Interviewer: This site on a dirigent protein mixes greasy strand surfaces with acidic and basic side chains. How does a nanobody cover the former while accommodating the charges?

The target is: MVKQYPHYLFAVNSGKESVQDENGNWTESQESVELVSMCREETNGRGSEVQVAGGTFYRFTSLIQLPKGASRVEVGTSVFVAGNADGSGVRVQGRVLKFDVGQIHSRLWI

The starting nanobody is: QVQLVESGGALVQPGGSLRLSCAASGFYSILARYRWYRQAPGKEREWVAGISVFDGETKYEDSVKGRFTISRDDARNTVYLQMNSLKPEDTAVYYCAKTVLYVGRPPEYYWGQGTQVTVSS

Co-folded model of the target and the binder:
Amino acid sequence: MVKQYPHYLFAVNSGKESVQDENGNWTESQESVELVSMCREETNGRGSEVQVAGGTFYRFTSLIQLPKGASRVEVGTSVFVAGNADGSGVRVQGRVLKFDVGQIHSRLWI
Amino acid sequence: QVQLVESGGALVQPGGSLRLSCAASGFYSILARYRWYRQAPGKEREWVAGISVFDGETKYEDSVKGRFTISRDDARNTVYLQMNSLKPEDTAVYYCAKTVLYVGRPPEYYWGQGTQVTVSS
């Protein structure tokens, strides 16, 4: 069976720098990896460009199709797409160039 | 098993330069971050610089901006700290640290043993 959204989009948050706790162990700052949505990742095999805010054209690595109503992802956010919900099987990574809401899907270019 | 081994610490004169290395072993992760910390005698350990494997983004503590450069050589799995225009206040033990993020579980943290940098006349 072919799934429409067989992949998983994750956002990588920079967080604050790590700090040492009272026992001398270094603790995670507020860095995190969050699941944003299921998605379909489509590699840019033809070298197409996308026009971003300000009118500049950029060659993108992948187009990422998202279900309608998926949470917006800000331009510049670091993201990756994986084949598995636990984040394993990384397919692509990059920073969001553009996010666009369509009639049936949202779209994200990296 | 992840291990971090720092090297390159030395005695240098003010205004001198030094390059520290942090040789990393163990698994590769795009969700890794490397950081340099330093600790002077009688002071709290402080963050100096960091680099993300994910996108190569670098960040610096204000007092070292423009003087220190963090970089990474993926082929050698090694992180560097190039220190220029060294001052006596840069005297410290320098530590390399690695953070690995995971989906749905706590991060893992790794530390090296440190390398001594001394800046004096």

Designer: Each step tests swaps against the baseline, the best design so far. All structures and outcomes are computed, with none measured experimentally. Numbering is sequential along each chain, not an antibody scheme.

Interviewer: First, the binder's Arg35 to Tyr and Asp55 to Trp?

Designer: Arg35 forms a salt bridge with target Glu31, while Asp55 pairs with target Arg95 and hydrogen-bonds to Ser78. These swaps are predicted to impair binding severely. No reliable pose emerges, plausibly because both charge pairs disappear.

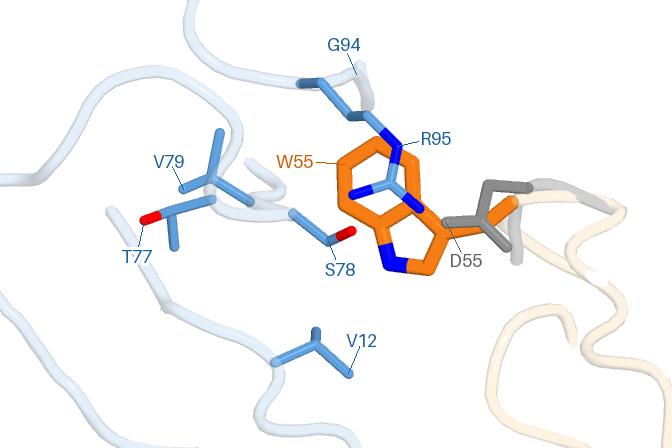
Asp55 to Trp, overlaid on the earlier pose near target Ser78 and Arg95, with the old side chain gray, the new orange and the target blue. These views use one predicted model apiece and draw its polar contacts as dashes; the text goes by what most predictions agree on, which may be fewer bonds.

Interviewer: What about Leu31 to Val with Pro107 to Tyr?

Designer: Leu31 in CDR1 rests against target Val12, Val33 and Phe80; Pro107 has no lasting contact. The pair is predicted to be very harmful. Placement is uncertain, but valine may fall short, or losing proline may loosen CDR3.

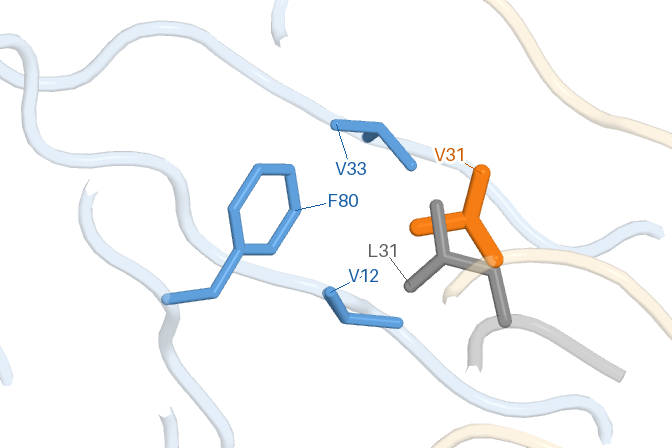
Leu31 to Val beside target Val12, Val33 and Phe80.

Interviewer: Arg35 to Lys, Asp55 to Glu and Leu101 to Gln?

Designer: The first two hold those salt bridges, and Leu101 lies along target Glu31, Ser32 and Val33. This step is predicted to diminish binding. Without a dependable pose, I can only suggest that charge geometry or leucine's greasiness matters.

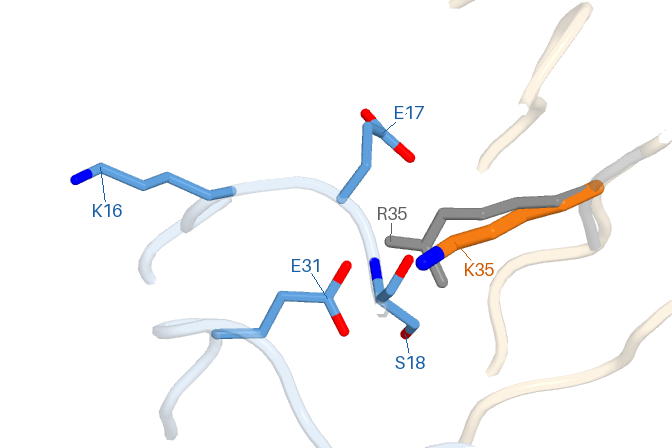
Arg35 to Lys, overlaid on the earlier pose near target Glu31.

Interviewer: And Arg33 to Asn, Phe54 to Tyr and Lys59 to Ser?

Designer: Arg33 meets target Ser14 and pairs with Glu31. Phe54 in CDR2 covers target Val12, Ser78, Val79, Phe80 and Gln93, while Lys59 grazes target Ser14, Gly15 and Glu17. The combination is predicted to impair binding greatly. The new contacts are unresolved; tyrosine's hydroxyl may suit that largely greasy patch poorly.

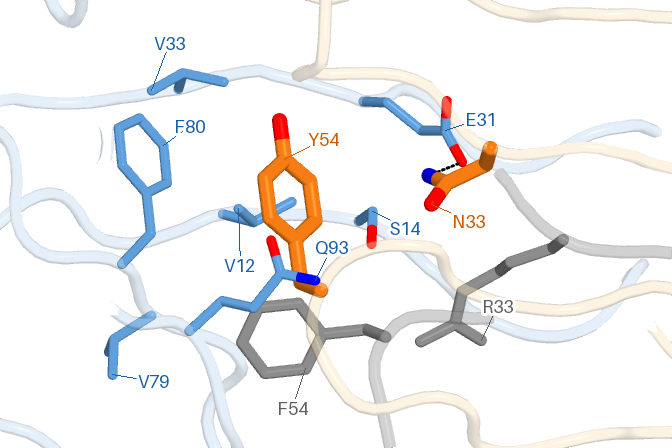
Phe54 to Tyr and Arg33 to Asn, with target Val12, Glu31 and Phe80.

Interviewer: How do Arg33 to Thr, Phe54 to Leu and Thr99 to Ala fare?

Designer: Besides that same bridge and patch, this alters Thr99, which brushes target Glu31. It is predicted to be harmful. No trustworthy pose shows which swap is responsible.

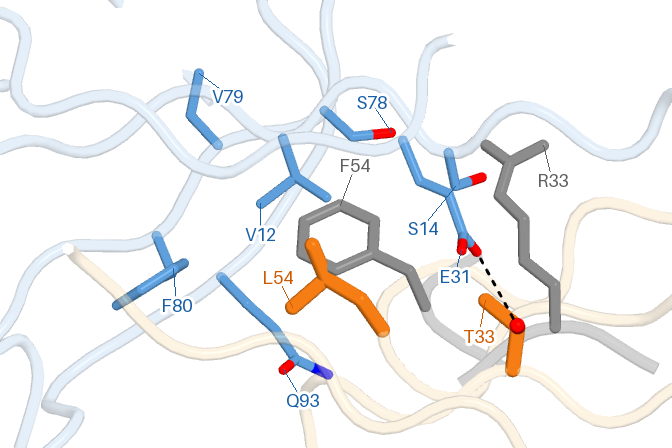
Phe54 to Leu and Arg33 to Thr, with target Ser14, Glu31 and Phe80.

Interviewer: Arg33 to Thr with Thr99 to Val?

Designer: Both original residues neighbor target Glu31. Replacing them is predicted to diminish binding sharply. The arrangement is unclear, but the acid may be left short of polar partners.

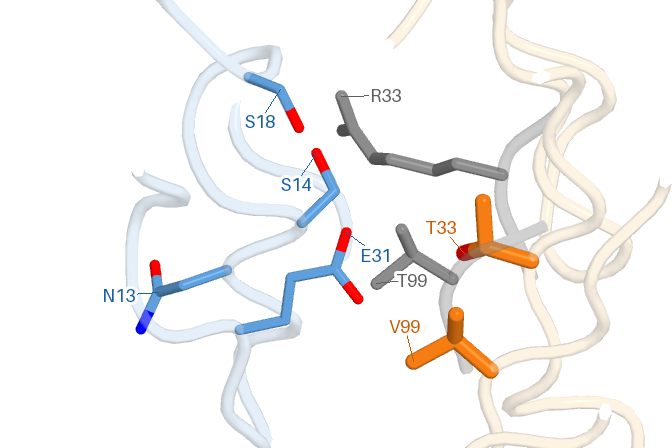
Arg33 to Thr and Thr99 to Val near target Ser14 and Glu31.

Interviewer: Phe54 to Tyr with Thr99 to Gln?

Designer: Phe54 covers the greasy patch and Thr99 borders target Glu31. This step is predicted to be very harmful, leaving no convincing pose. Tyrosine is again a suspect, though never tested alone.

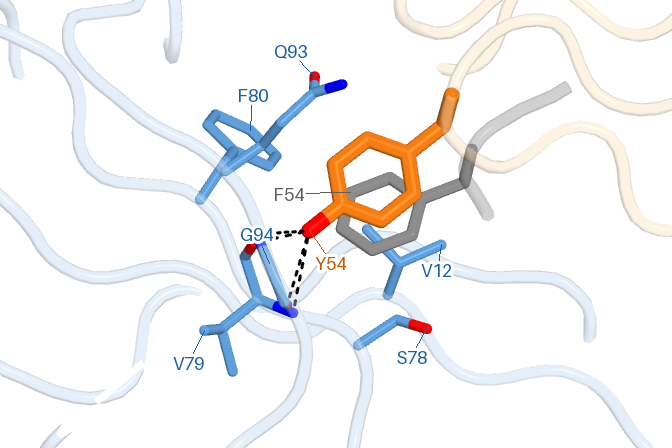
Phe54 to Tyr beside target Val12, Phe80 and Gln93.

Interviewer: What of Lys59 to Leu and Tyr109 to Met?

Designer: Lys59 skims the target around Gly15, and Tyr109 leans on target Thr27. The swaps are predicted to be harmless but no real gain, so the baseline stays. Leu59 meets target Lys16, Met109 meets target Trp26, and binder Tyr37 gains a hydrogen bond to target Ser18, apparently an even trade.

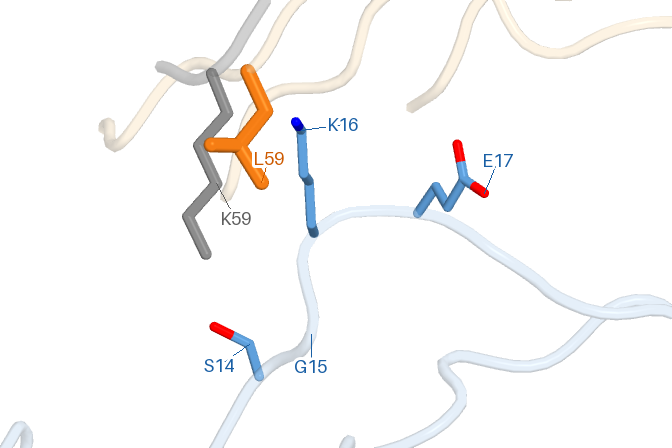
Lys59 to Leu near target Gly15, Lys16 and Glu17.

Interviewer: And just Arg33 to Thr with Phe54 to Leu?

Designer: Again, Arg33 bridges to target Glu31 and Phe54 covers the patch. This pair is predicted to improve binding and becomes the baseline. Thr33 hydrogen-bonds to Glu31. Leu54 keeps the patch contacts except Val79, including a backbone hydrogen bond to Gln93, though binder Ile30 loses touch with Gln93. Those contacts don't explain the gain. However, the earlier triple differs only by Thr99 to Ala, implicating alanine in that loss.

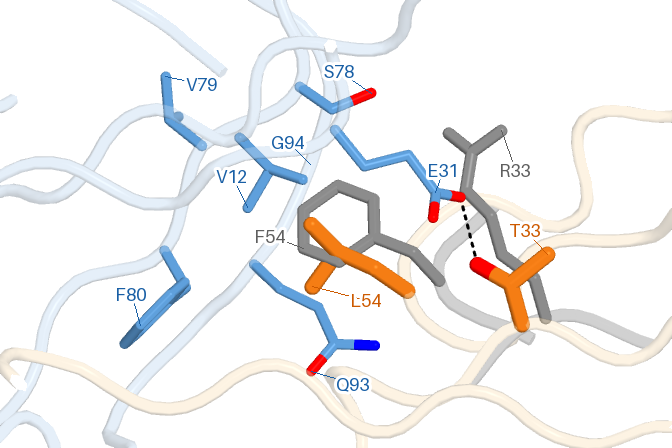
Phe54 to Leu and Arg33 to Thr, with target Glu31, Phe80 and Gln93.

Interviewer: From there, Leu54 to Asn, Leu101 to Phe and Tyr109 to Val?

Designer: Leu54 occupies the patch, Leu101 contacts target Glu31 and Ser32, and Tyr109 now grazes target Trp26. Together the swaps are predicted to impair binding heavily. With placement unresolved, a polar amide on the patch or a crowded ring are possible causes.

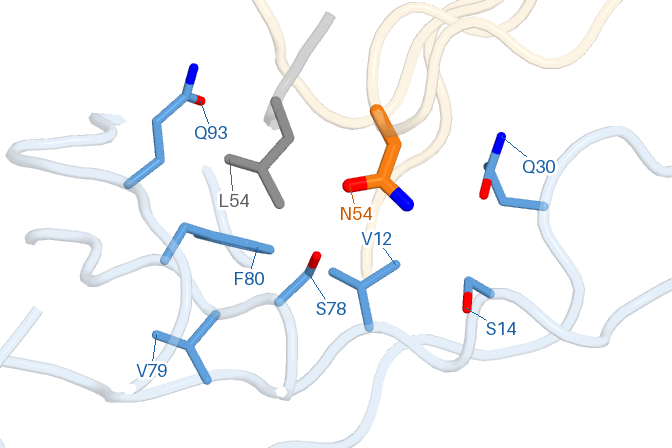
Leu54 to Asn beside target Val12, Phe80 and Gln93.

Interviewer: Ser29 to Asp, Val53 to Gly and Glu57 to Asp?

Designer: Ser29 has no stable partner, Val53 brushes target Gln93, and Glu57 pairs with target Arg95. This set is predicted to diminish binding greatly. No pose is dependable; glycine may slacken CDR2, and aspartate may lack reach.

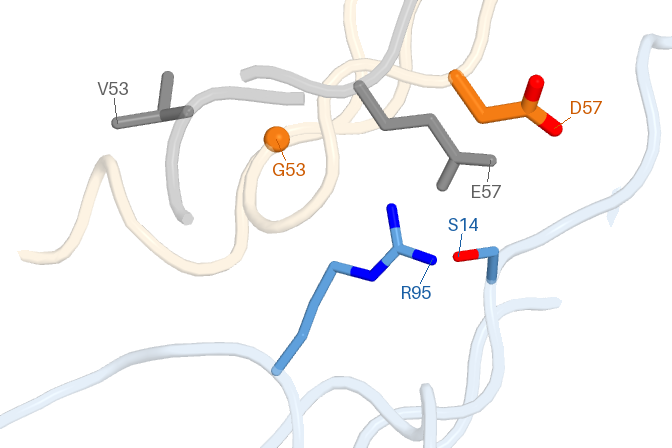
Glu57 to Asp and Val53 to Gly, with target Ser14 and Arg95.

Interviewer: What about Gly50 to Leu, Thr99 to His and Val100 to Ile?

Designer: Gly50 and Val100 make no persistent contact, and Thr99 only just reaches target Glu31. The step is predicted to boost binding greatly and becomes the baseline. Leu50 settles against target Ser14 and Lys16, His99 rests against Glu31 and hydrogen-bonds to it, and Ile100 still lacks a steady partner. Binder Arg35 and Glu57 gain hydrogen bonds to Ser14, while Thr33 loses its bond to Glu31. Filling space and engaging the acid probably help, though no swap is isolated.

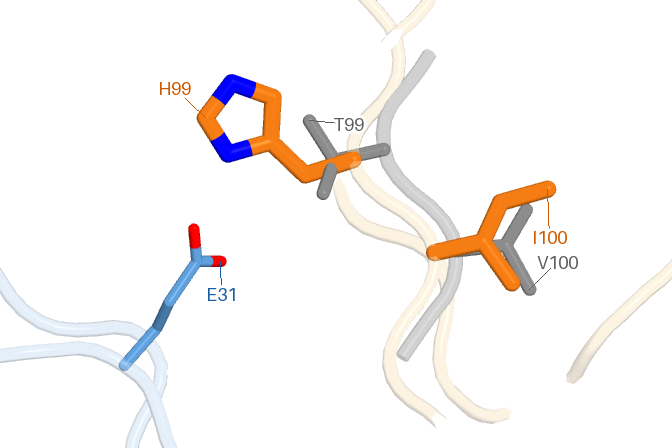
Thr99 to His and Val100 to Ile, with target Glu31.

Interviewer: Then Leu50 to Gly, Glu57 to Asp and His99 to Val?

Designer: Leu50 and His99 hold those new contacts; Glu57 touches target Ser14 and Arg95, close to the like-charged Glu17. Changing them is predicted to be very harmful. The pose is uncertain, but smaller side chains presumably surrender packing and hydrogen bonds.

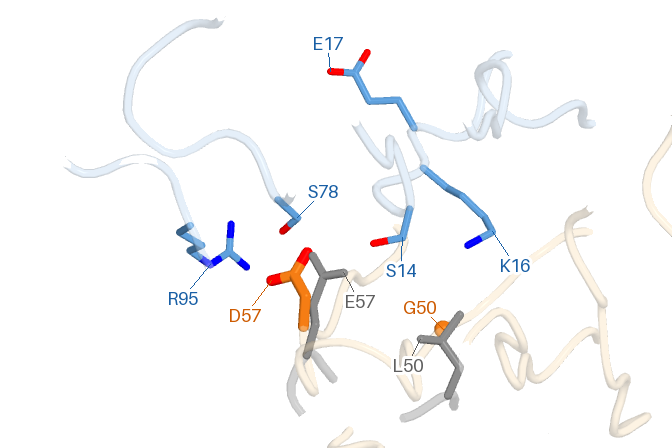
Glu57 to Asp and Leu50 to Gly near target Ser14, Lys16 and Arg95.

Interviewer: Leu50 to Tyr, Leu54 to Asp and His99 to Lys?

Designer: The originals sit against target Lys16, the greasy patch and Glu31, respectively. These swaps are predicted to impair binding severely. Burying aspartate is a likely cost, although no reliable pose confirms it.

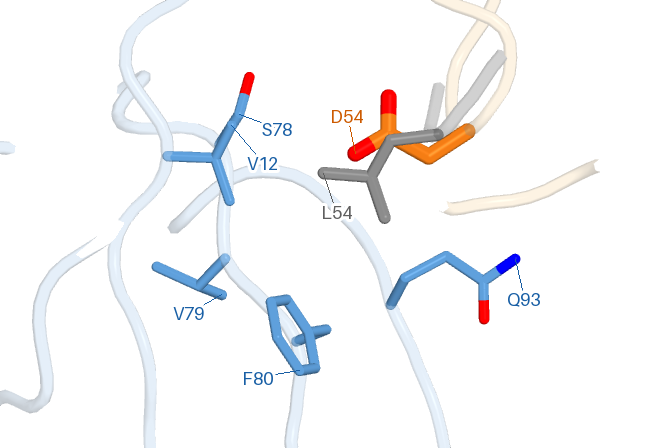
Leu54 to Asp, overlaid on the earlier pose near target Val12 and Phe80.

Interviewer: Arg35 to Tyr with His99 to Glu?

Designer: Both originals engage target Glu31, and Arg35 also bonds to the target's Ser14 backbone. The pair is predicted to diminish binding steeply. New contacts are unknown, but removing a positive charge while adding a negative one probably repels Glu31.

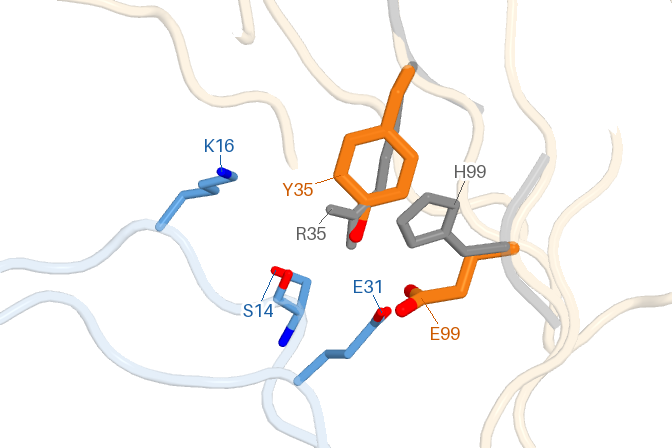
Arg35 to Tyr and His99 to Glu, overlaid on the earlier pose near target Ser14 and Glu31.

Interviewer: And Asp55 to Ser with Tyr109 to Val?

Designer: Asp55 holds target Ser78 and Arg95, while Tyr109 now skims target Glu31. This is predicted to be very harmful. Ser55 merely grazes Ser78, and Val109 has no steady partner. Binder Ile30 and Leu101 lose target Val90 and Ser32, respectively. Glu57 picks up a salt bridge to Arg95, seemingly too little compensation.

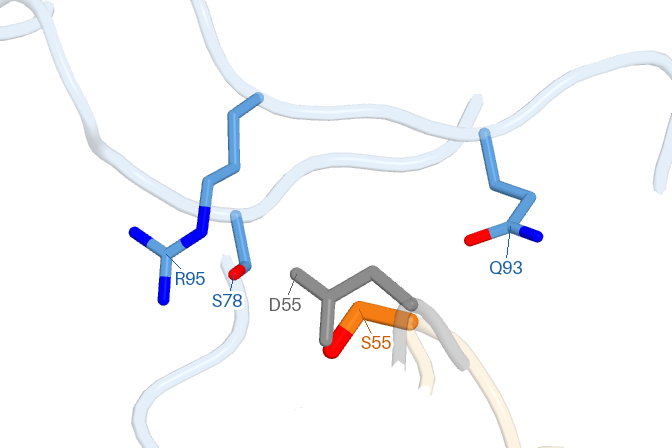
Asp55 to Ser beside target Ser78, Gln93 and Arg95.

Interviewer: Which design comes out best?

Designer: The one carrying Thr33, Leu50, Leu54, His99 and Ile100. That combination is predicted to improve binding greatly over the start, with moderate confidence in the modelled interface.

Its sequence is: QVQLVESGGALVQPGGSLRLSCAASGFYSILATYRWYRQAPGKEREWVALISVLDGETKYEDSVKGRFTISRDDARNTVYLQMNSLKPEDTAVYYCAKHILYVGRPPEYYWGQGTQVTVSS

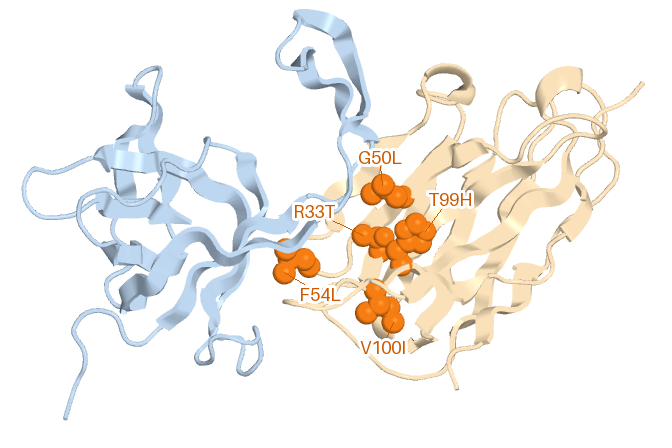
The final complex, with the target pale blue, the binder pale orange and side chains differing from the start as orange spheres.

Interviewer: So what does this target want from a binder?

Designer: The predictions favor aliphatic side chains over its greasy strands: binder Ile30, Leu31 and Leu54 around target Phe80, and Leu101 and Val103 around target Val33. Binder Leu50 adds packing against target Ser14 and Lys16. Alongside, they favor matched polar partners: Arg35 and His99 for target Glu31, and Asp55 and Glu57 around target Arg95. Lys59 pairs with target Glu17, though an earlier baseline tolerates its replacement.

Since the swaps come in groups, the cautions are mostly inferred. The predictions disfavor polar or charged residues at binder position 54, shorter side chains at 31 or 57, small greasy or acidic ones at 99, and giving up the charges at 35 and 55.